Student: The target is the nitrite reductase small subunit NirD.
Target sequence: MWQKVATISEIEEGQAKPVDAGGKPVALFKVEGQFYALDNTCPHRGGPLGEGYLKGTEVTCPWHAWTFDVKTGACQGIPGVKQATFPVKIEGDDVLVDV
Starting antibody, heavy then light chain: VH: QVQLQQSGADLVRPGASVKLSCTASGFDVTDDTLHWVKQRPEQGLEWIGRIFAGLKRTKYAPKFQDKATLTADTSSNTAYLQLSSLTSEDTAVYYCGRVVDPLSWGQGTTLTVSS VL: DIVMTQSQKLMSTSVGDRVSITCKASQIVFNYVAWYQQKPGQSPKPLIYLTSKRHTGVPDRFTGSGSGTDFTLTINNVQSDDLADYFCLQLYKYPLTFGAGTKLELK

The two are predicted to dock like this:
């Protein structure tokens, strides 16, 4: 189900931001003009990925430095660990995430 | 096992600076985020900020932005909290903490600013 | 900043009682809430994380519950050793913020 989580002006290029997608905590990212979304809760110990460090297409969890590709959810250096991803679309000025 | 050992109590004059230490054992400070918290009896617990030494990243609560500086020395496995321009409001116990399941704390450092 | 409100500053109880300590967030924090116990002269001790998960070594008479903005730490069968200050903490957004604490004492 598509949920409005932000307006375009609420997130800047290279920013990670925690957002509420209909009661689900989601991390929203803007990279090269495109939006991506991961489950906000790091699978390691629950660190909030929306408060993480975004560099290129990789977000680093702010607690223990687990690093995820924001497009695919793949965990860098740890095979078989993948964070959930969600589709993102723009309607007018609204950013929507399908959760 | 994981431990955080903090520096001993300190007594300093107003206007001075102080550097409090937090030495890790059982893990490398470059592999973890260390948080700093201030506690006063009437003011409760206040989050100062955190440092991730492995990425050279810090974040501060707005009220501590101009008061506190967080650093780390990876060769000694030690994080530091520097407090500048000390006043009586800085008299407190200061804790460092590591996120495990939630924050696990060092034993605290009592700082007294006496004028 | 997210304000965490513990409306009870002091609660009196008896050994064997059930006590509920509440914490309310000023905005949604989902399940990113932790609880700490602090005794005089000691550092805070972790009890509960992610609203309801007990930290290693915490007795099962401590339970956490809640969601969104309303959270509760429940202590069943209170022991004299449970007399302490209790704090909630939200870990959803920086700056991390604590409740002001609830002191639990014997009648």
């Amino acid at each position: 189900m598509w949920q409005k989580v932000a307006t375009i002006s609420e997130i800047e290029e290279g920013q990670a931001k925690p957002v509420d997608a209909g009661g689900k905590p989601v991390a929203l990212f803007k990279v090269e003009g495109q939006f991506y979304a991961l489950d906000n809760t790091c699978p390691h110990r629950g660190g909030p990925l929306g408060e993480g460090y975004l560099k290129g297409t990789e977000v680093t969890c702010p607690w223990h430095a687990w690093t995820f590709d924001v497009k695919t959810g793949a965990c860098q250096g740890i095979p078989g660990v993948k964070q959930a991803t969600f589709p993102v679309k723009i309607e007018g000025d609204d950013v929507l995430v399908d959760v | 096992q994981v431990q955080l050992q903090q520096s001993g109590a300190d007594l300093v004059r107003p206007g001075a600076s102080v550097k409090l230490s937090c030495t890790a054992s059982g893990f490398d400070v470059t592999d973890d985020t260390l948080h700093w918290v201030k506690q006063r009896p009437e003011q409760g617990l206040e989050w100062i900020g955190r440092i991730f030494a492995g990425l050279k990243r810090t974040k501060y609560a707005p009220k501590f932005q101009d008061k506190a500086t967080l650093t780390a020395d990876t060769s000694s496995n030690t994080a530091y909290l520097q407090l500048s321009s000390l006043t009586s409001e800085d008299t407190a116990v200061y804790y460092c903490g590591r996120v495990v399941d939630p924050l696990s704390w060092g034993q605290g450092t009592t700082l007294t600013v006496s004028s | 900043d997210i304000v965490m409100t513990q409306s009870q500053k002091l609660m009196s109880t008896s050994v064997g009682d059930r006590v509920s300590i509440t914490c309310k967030a000023s905005q949604i924090v989902f399940n990113y809430v932790a609880w700490y116990q602090q005794k005089p002269g000691q550092s805070p001790k972790p009890l509960i994380y992610l609203t309801s998960k007990r930290h290693t070594g915490v007795p099962d008479r401590f339970t956490g519950s809640g969601s969104g903005t309303d959270f509760t730490l429940t202590i069943n069968n209170v022991q004299s050793d449970d007399l302490a200050d209790y704090f909630c903490l939200q870990l959803y957004k920086y700056p991390l913020t604590f409740g002001a604490g609830t002191k639990l004492e014997l009648k």
The structures and binding effects discussed here are plausible, but they are computed predictions, not measurements.

Student: The first step is light-chain Phe30 to Val, in CDR-L1, counting residues sequentially along each chain. In the starting design, Phe30 packs against the target's Asp20, Gly23, Lys24 and Pro25. Up, down, or flat: binding after this substitution?

Tutor: Down, and by a wide margin, in the predictions. The starting design stays the reference. Val30 has no reliable modelled position, so no contacts can be assigned to it. A likely reason is size: valine is smaller than phenylalanine and has no aromatic ring to cover that patch.

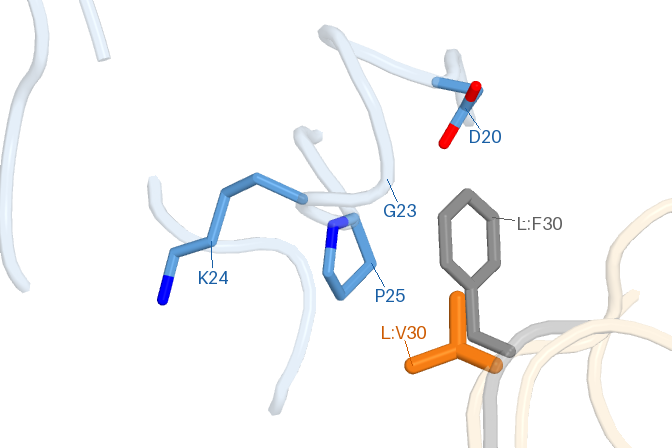
Close-up of light-chain Phe30 to Val, old side chain gray, new one orange, and the target's Asp20, Gly23, Lys24 and Pro25 blue. The close-ups each come from a single predicted structure, whose polar contacts are dashed; a bond that most other predictions lack is treated as absent in the text.

Student: Next come two substitutions together: heavy-chain Leu55 to Gly in CDR-H2 and light-chain Leu91 to Arg in CDR-L3. Leu55 packs on the target's Tyr53 and Thr60, and Leu91 on its Trp63. What does the pair do to the binder's affinity for the target?

Tutor: Lowers it greatly, by prediction, so the reference is unchanged. Gly55 has no lasting target contact, while Arg91 still packs on Trp63. Light-chain Lys93 loses its packing on the target's Pro18, though a few contacts appear elsewhere. Glycine has no side chain to replace leucine's, and arginine brings a charge to a greasy contact. Either could hurt, and the pair can't say which does.

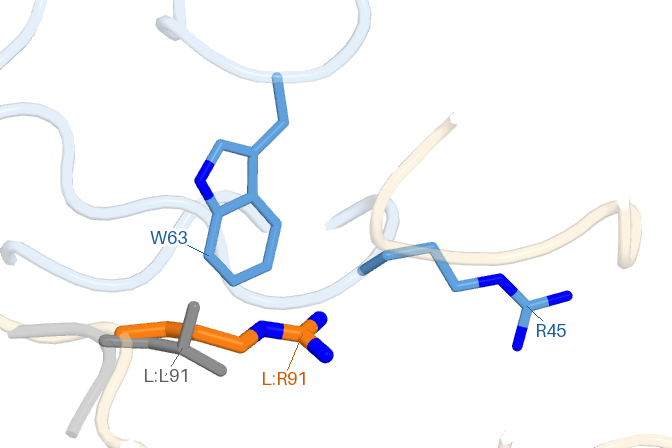
Close-up of light-chain Leu91 to Arg, with the target's Arg45 and Trp63.

Student: Now light-chain Asn31 to Lys, in CDR-L1. Asn31 has no steady contact with the target. Does the substitution weaken binding?

Tutor: No, predicted binding looks about the same, and the reference stands. Lys31 finds no steady contact either. A side chain that doesn't engage the target before or after probably has little influence, even when its charge changes.

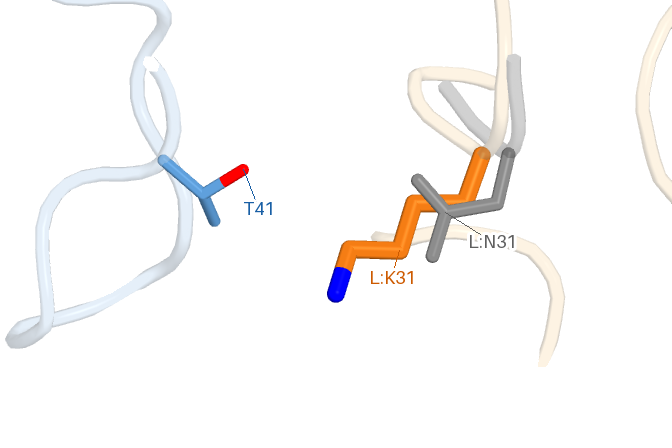
Close-up of light-chain Asn31 to Lys, with the target's Thr41.

Student: The next step pairs heavy-chain Asp32 to Gly, in CDR-H1, with light-chain Tyr92 to Asp, in CDR-L3. Asp32 only grazes the target's Trp63 and His64; Tyr92 packs on its Pro18. Is this pair a gain-of-affinity substitution?

Tutor: No, it reduces predicted affinity, and sharply. The reference is kept. Gly32 still only grazes Trp63 and His64, but Asp92 has no steady contact. Packing by heavy-chain Arg50 on the target's Tyr53, and by light-chain Phe30 on its Lys24, is lost too. A small, charged aspartate is a poor substitute for an aromatic ring against proline, which may contribute, but the two changes aren't separated.

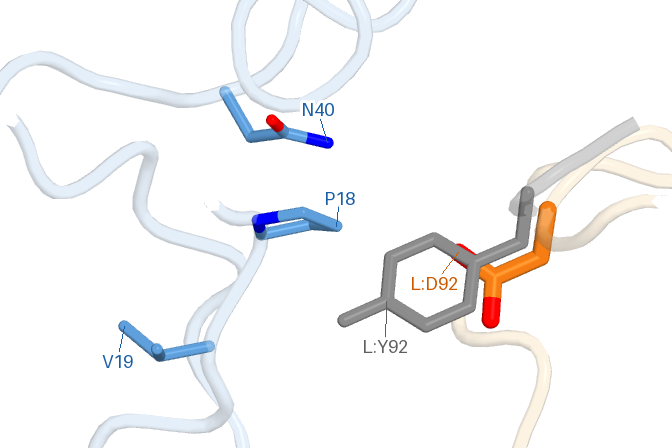
Close-up of light-chain Tyr92 to Asp, with the target's Pro18, Val19 and Asn40.

Student: Two CDR-L1 substitutions follow: light-chain Phe30 to Arg and Tyr32 to Ala. Phe30 packs on the target's Asp20, Gly23, Lys24 and Pro25. Tyr32 packs on Pro25 and hydrogen-bonds to Asn40 and Thr41. Up, down, or flat: binding after both?

Tutor: Down, with a large predicted loss, so neither is carried forward. The model can't place Arg30 or Ala32 with confidence. The pair removes two aromatic rings at once, and Arg30 also puts a positive charge where the target has Lys24. Those are plausible causes, but their shares are unknown.

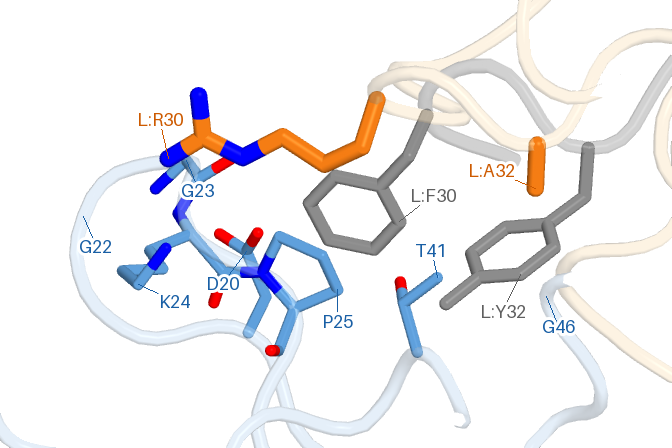
Close-up of light-chain Phe30 to Arg and Tyr32 to Ala, with target residues including Asp20, Lys24, Pro25 and Thr41.

Student: Then light-chain Lys93 to Thr, in CDR-L3. Lys93 packs on the target's Pro18. What does this do to the binder's affinity for the target?

Tutor: Nothing meaningful; predicted affinity holds steady, and the reference still has Lys93. Thr93 leaves Pro18 and instead hydrogen-bonds to and packs on the target's Glu51. Elsewhere, heavy-chain Arg50 loses its contacts with the target's Tyr53. The new polar contact may simply be offset by such losses.

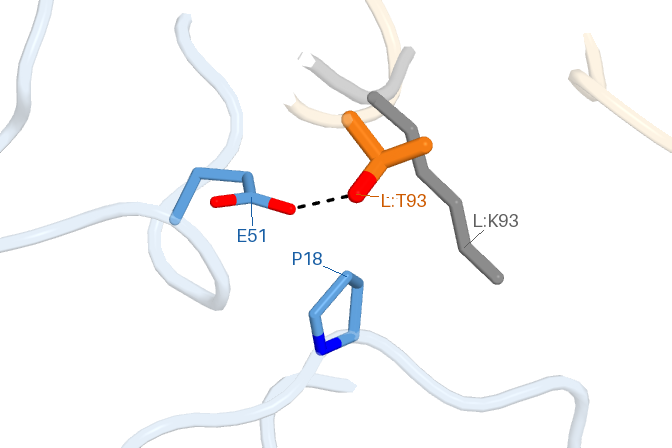
Close-up of light-chain Lys93 to Thr, with the target's Pro18 and Glu51.

Student: Light-chain Leu91 to Met is next. Leu91 packs on the target's Trp63. Does the substitution weaken binding?

Tutor: No, binding is predicted to be about the same, and the reference keeps Leu91. Met91 also packs on Trp63. Both side chains are uncharged and hydrophobic, so one probably stands in for the other.

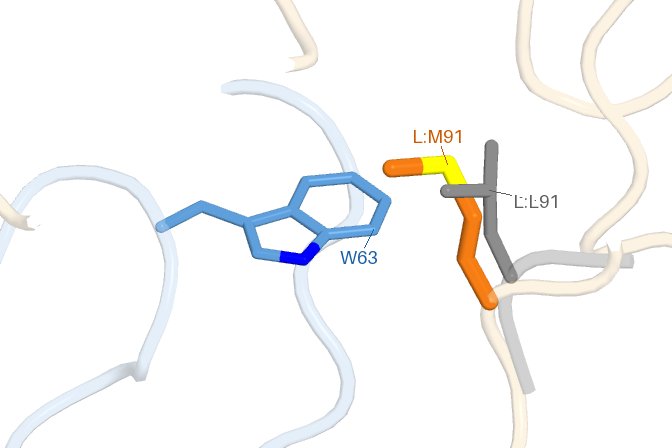
Close-up of light-chain Leu91 to Met, with the target's Trp63.

Student: Now light-chain Tyr32 to His, alone. Tyr32 packs on the target's Pro25 and hydrogen-bonds to Asn40 and Thr41. Is this a gain-of-affinity substitution?

Tutor: No, it reduces predicted affinity, clearly though not drastically. Tyr32 stays in the reference. His32 keeps a hydrogen bond to Asn40, adds one to the backbone of Gly46, and packs on Thr41, but it loses Pro25. Histidine's smaller ring probably covers less of the surface, and the added hydrogen bond doesn't seem to make up for that.

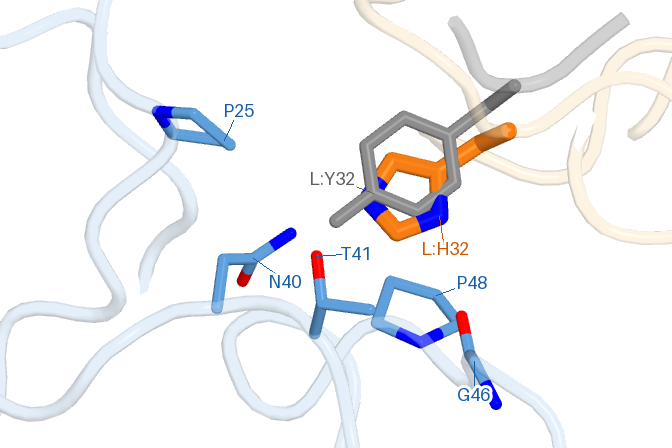
Close-up of light-chain Tyr32 to His, with the target's Pro25, Asn40, Thr41, Gly46 and Pro48.

Student: Next, heavy-chain Leu55 to Val, in CDR-H2. Leu55 packs on the target's Tyr53 and Thr60. Up, down, or flat: binding after it?

Tutor: Flat, as far as the predictions can tell, so the reference is unchanged. Val55 still packs on Tyr53 but lets go of Thr60. Valine is a little smaller yet still hydrophobic, which is probably enough here.

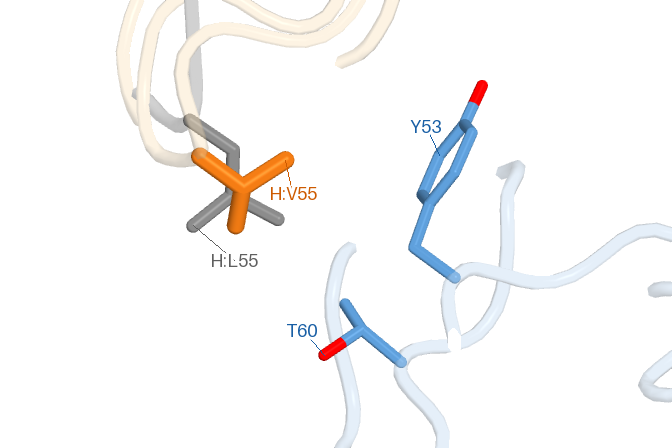
Close-up of heavy-chain Leu55 to Val, with the target's Tyr53 and Thr60.

Student: The next step changes two neighbours in CDR-H3: heavy-chain Val99 to Leu and Val100 to Asp. Val99 lightly touches the target's Trp63 and His64, and Val100 lightly touches its Arg45. What does the pair do to the binder's affinity for the target?

Tutor: Nothing meaningful; the modelled affinity stays level, and both valines remain in the reference. Leu99 and Asp100 now pack on Trp63, and Asp100 hydrogen-bonds to His64. The contacts look richer, yet the ranking doesn't move, and the contacts don't explain why.

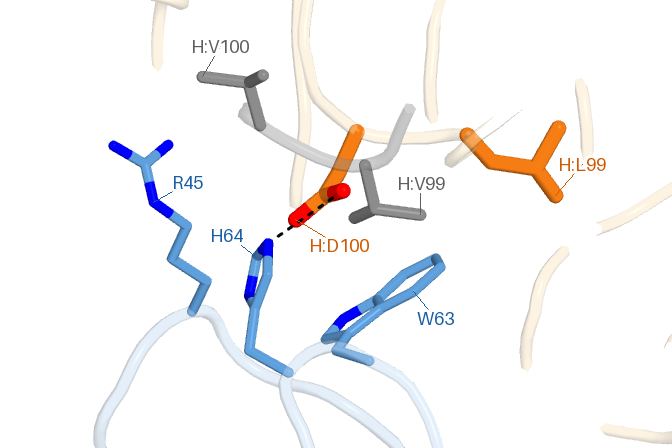
Close-up of heavy-chain Val99 to Leu and Val100 to Asp, with the target's Arg45, Trp63 and His64.

Student: Now heavy-chain Phe52 to Ile, in CDR-H2, together with light-chain Tyr92 to Trp. Phe52 packs on the target's Tyr53, His64 and Ala65; Tyr92 packs on its Pro18. Does the pair weaken binding?

Tutor: Yes, it is predicted to, by a plain margin, so the reference holds. Trp92 reaches more of the target, packing on Pro18, Val19, Pro25 and Asn40. Ile52, though, packs only on Thr60, and heavy-chain Arg50 loses its contacts with Tyr53. The loss of an aromatic ring at position 52 may outweigh the broader reach at 92, but the pair leaves that unproven.

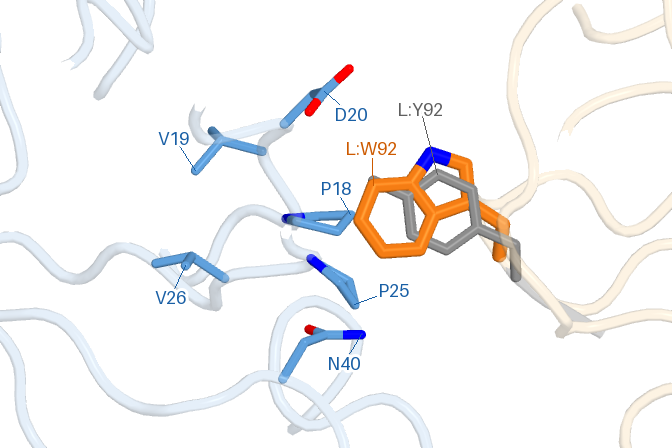
Close-up of light-chain Tyr92 to Trp, with target residues including Pro18, Val19, Pro25 and Asn40.

Student: Next are heavy-chain Asp32 to Tyr and light-chain Lys93 to Thr. Asp32 only grazes the target's Trp63 and His64, and Lys93 packs on its Pro18. Is this pair a gain-of-affinity substitution?

Tutor: Yes, predicted affinity improves, and the design with Tyr32 and Thr93 becomes the reference. Tyr32 packs on His64, and Thr93 hydrogen-bonds to Glu51. Since Lys93 to Thr alone leaves binding flat, the gain probably depends on Tyr32, whose aromatic ring offers more surface than aspartate. Whether Tyr32 would do it alone is untested.

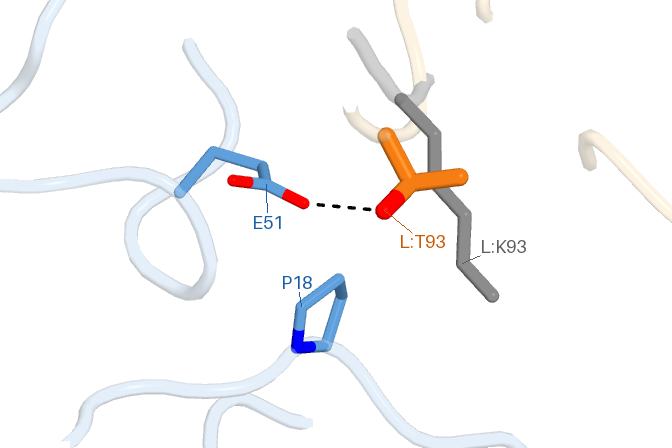
Close-up of light-chain Lys93 to Thr, with the target's Pro18 and Glu51.

Student: On that new reference, heavy-chain Arg50 to Val, in CDR-H2. Arg50 packs on the target's Tyr53. Up, down, or flat: binding after it?

Tutor: Down, with a large drop in the predictions, so Arg50 stays. Val50 has no steady target contact. Heavy-chain Thr33 and Phe52 pick up packing on the target's Pro62, but Thr33 gives up its hydrogen bond to Tyr53. Losing the long arginine's contact may contribute, though the contacts don't fully account for so large a fall.

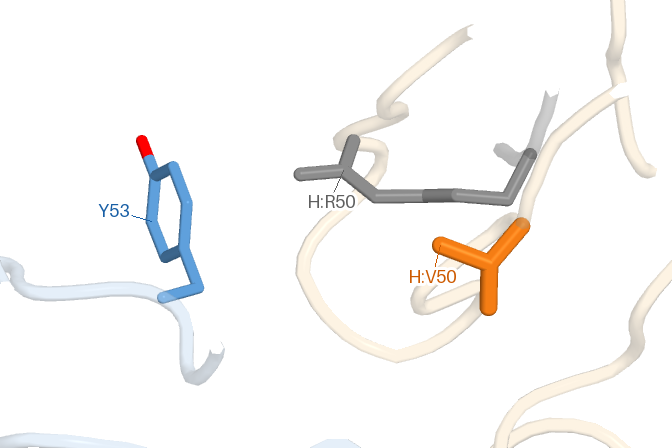
Close-up of heavy-chain Arg50 to Val, with the target's Tyr53.

Student: Then light-chain Phe30 to Pro with light-chain Leu50 to Lys, the latter in CDR-L2. Phe30 packs on the target's Asp20, Gly23, Lys24 and Pro25; Leu50 packs on its Trp63. What does the pair do to the binder's affinity for the target?

Tutor: Lowers it severely, by prediction, and the reference keeps both old residues. Neither Pro30 nor Lys50 has a trustworthy modelled position. Proline lacks phenylalanine's aromatic ring, and lysine puts a charge in place of a hydrophobic side chain. Both may cost binding, but this step can't divide the blame.

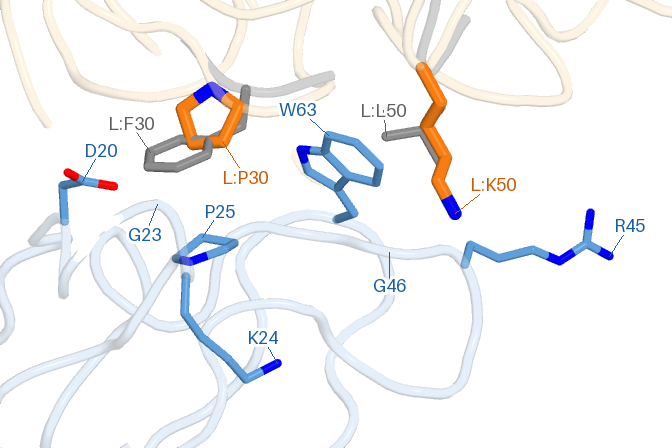
Close-up of light-chain Phe30 to Pro and Leu50 to Lys, with target residues including Asp20, Lys24, Pro25 and Trp63.

Student: Now light-chain Leu91 to Thr. Leu91 packs on the target's Trp63. Does the substitution weaken binding?

Tutor: No, it is predicted to strengthen it, by a plain margin, so Thr91 joins the reference. Thr91 itself makes only slight contact with Pro48 and Trp63. Elsewhere, heavy-chain Val99 now packs on Trp63, and heavy-chain Asp101 packs on Arg45 and hydrogen-bonds to His64 through its side chain. The smaller residue may allow a better arrangement around it, but its own contacts don't explain the gain.

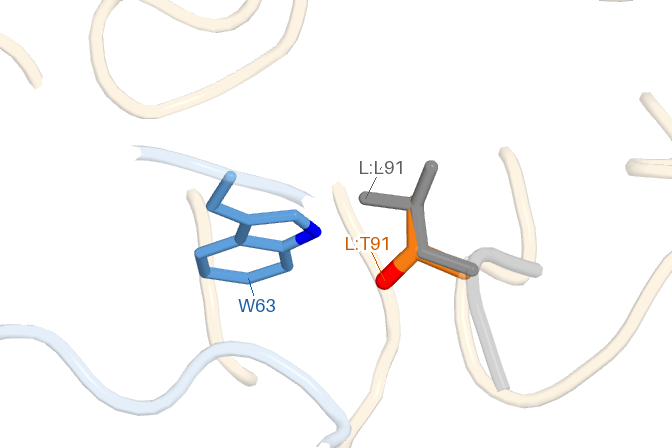
Close-up of light-chain Leu91 to Thr, with the target's Trp63.

Student: Next, light-chain Tyr32 to Trp. In the current reference, Tyr32 hydrogen-bonds to the target's Asn40 and to the backbone of Gly46, and packs on Pro48. Is this a gain-of-affinity substitution?

Tutor: Yes, predicted affinity improves again by a plain step, and Trp32 enters the reference. It packs on Pro25, Asn40, Thr41, Pro48 and Trp63, and keeps the hydrogen bond to Gly46's backbone. The hydrogen bond to Asn40 goes. Tryptophan's larger aromatic surface probably more than pays for it.

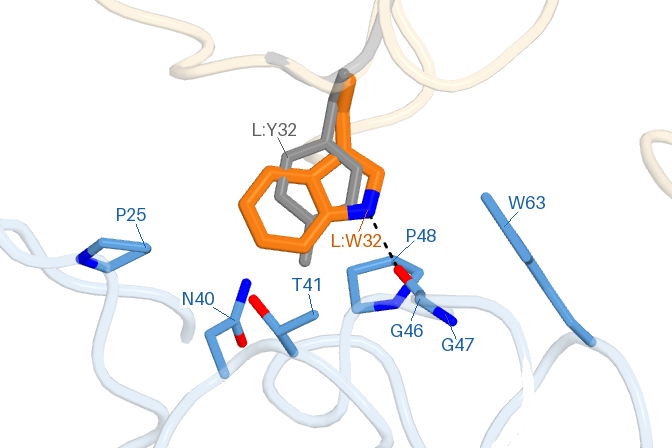
Close-up of light-chain Tyr32 to Trp, with target residues including Pro25, Asn40, Thr41, Pro48 and Trp63.

Student: Then heavy-chain Arg50 to Ser. Arg50 packs on the target's Tyr53. Up, down, or flat: binding after it?

Tutor: Flat, by prediction, so the reference keeps Arg50. Ser50 has no steady target contact, just like Val50 earlier. Here, however, heavy-chain Lys59 forms a salt bridge with the target's Glu51, which may compensate. Serine is also polar where valine isn't, and the reference has changed since, so the difference can't be pinned on one cause.

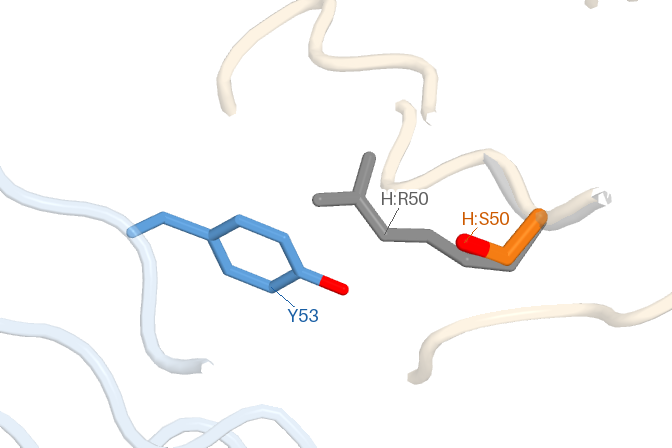
Close-up of heavy-chain Arg50 to Ser, with the target's Tyr53.

Student: Which design finishes best, and what does it carry?

Tutor: The one with heavy-chain Asp32 to Tyr and light-chain Lys93 to Thr, Leu91 to Thr and Tyr32 to Trp. It is predicted to bind far better than the starting design.
Final antibody, heavy then light chain: VH: QVQLQQSGADLVRPGASVKLSCTASGFDVTDYTLHWVKQRPEQGLEWIGRIFAGLKRTKYAPKFQDKATLTADTSSNTAYLQLSSLTSEDTAVYYCGRVVDPLSWGQGTTLTVSS VL: DIVMTQSQKLMSTSVGDRVSITCKASQIVFNWVAWYQQKPGQSPKPLIYLTSKRHTGVPDRFTGSGSGTDFTLTINNVQSDDLADYFCLQTYTYPLTFGAGTKLELK

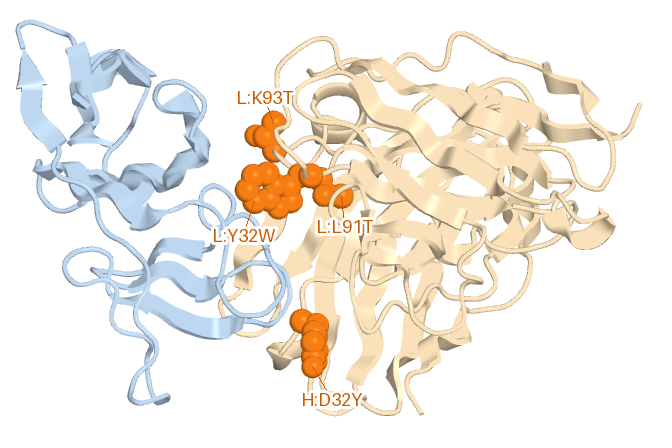
The whole final complex, target pale blue and binder pale orange, with side chains that differ from the start as orange spheres.

Student: So what does this target want from a binder?

Tutor: The predictions favor aromatic side chains in CDR-L1. Keep light-chain Phe30 against the target's Asp20, Gly23, Lys24 and Pro25: valine alone is costly, and arginine and proline appear only in pairs that fare badly. At light-chain 32, a large ring suits the surface around Pro25, Thr41 and Pro48, with tryptophan ahead of tyrosine and tyrosine ahead of histidine.

In CDR-L3, a small polar threonine is favored at 91; methionine merely matches leucine, and arginine is seen only in a losing pair. Threonine at 93 is harmless alone and can reach Glu51. Tyr92 is worth keeping, though its replacements were never tested singly.

On the heavy chain, an aromatic residue at 32 looks helpful beside His64, with the doubt that it arrived alongside Thr93. Phe52 covers Tyr53 and is best left alone until isoleucine is tried by itself. Position 55 accepts a modest hydrophobic residue. At 50, avoid valine; arginine is the safe choice, and serine seems tolerated in the final setting. Asp101, never varied, pairs its negative charge with the target's Arg45, a good reason to preserve it.

Above all, avoid trading the buried-looking aromatic contacts for small or charged side chains, and don't expect extra contacts alone to raise predicted affinity.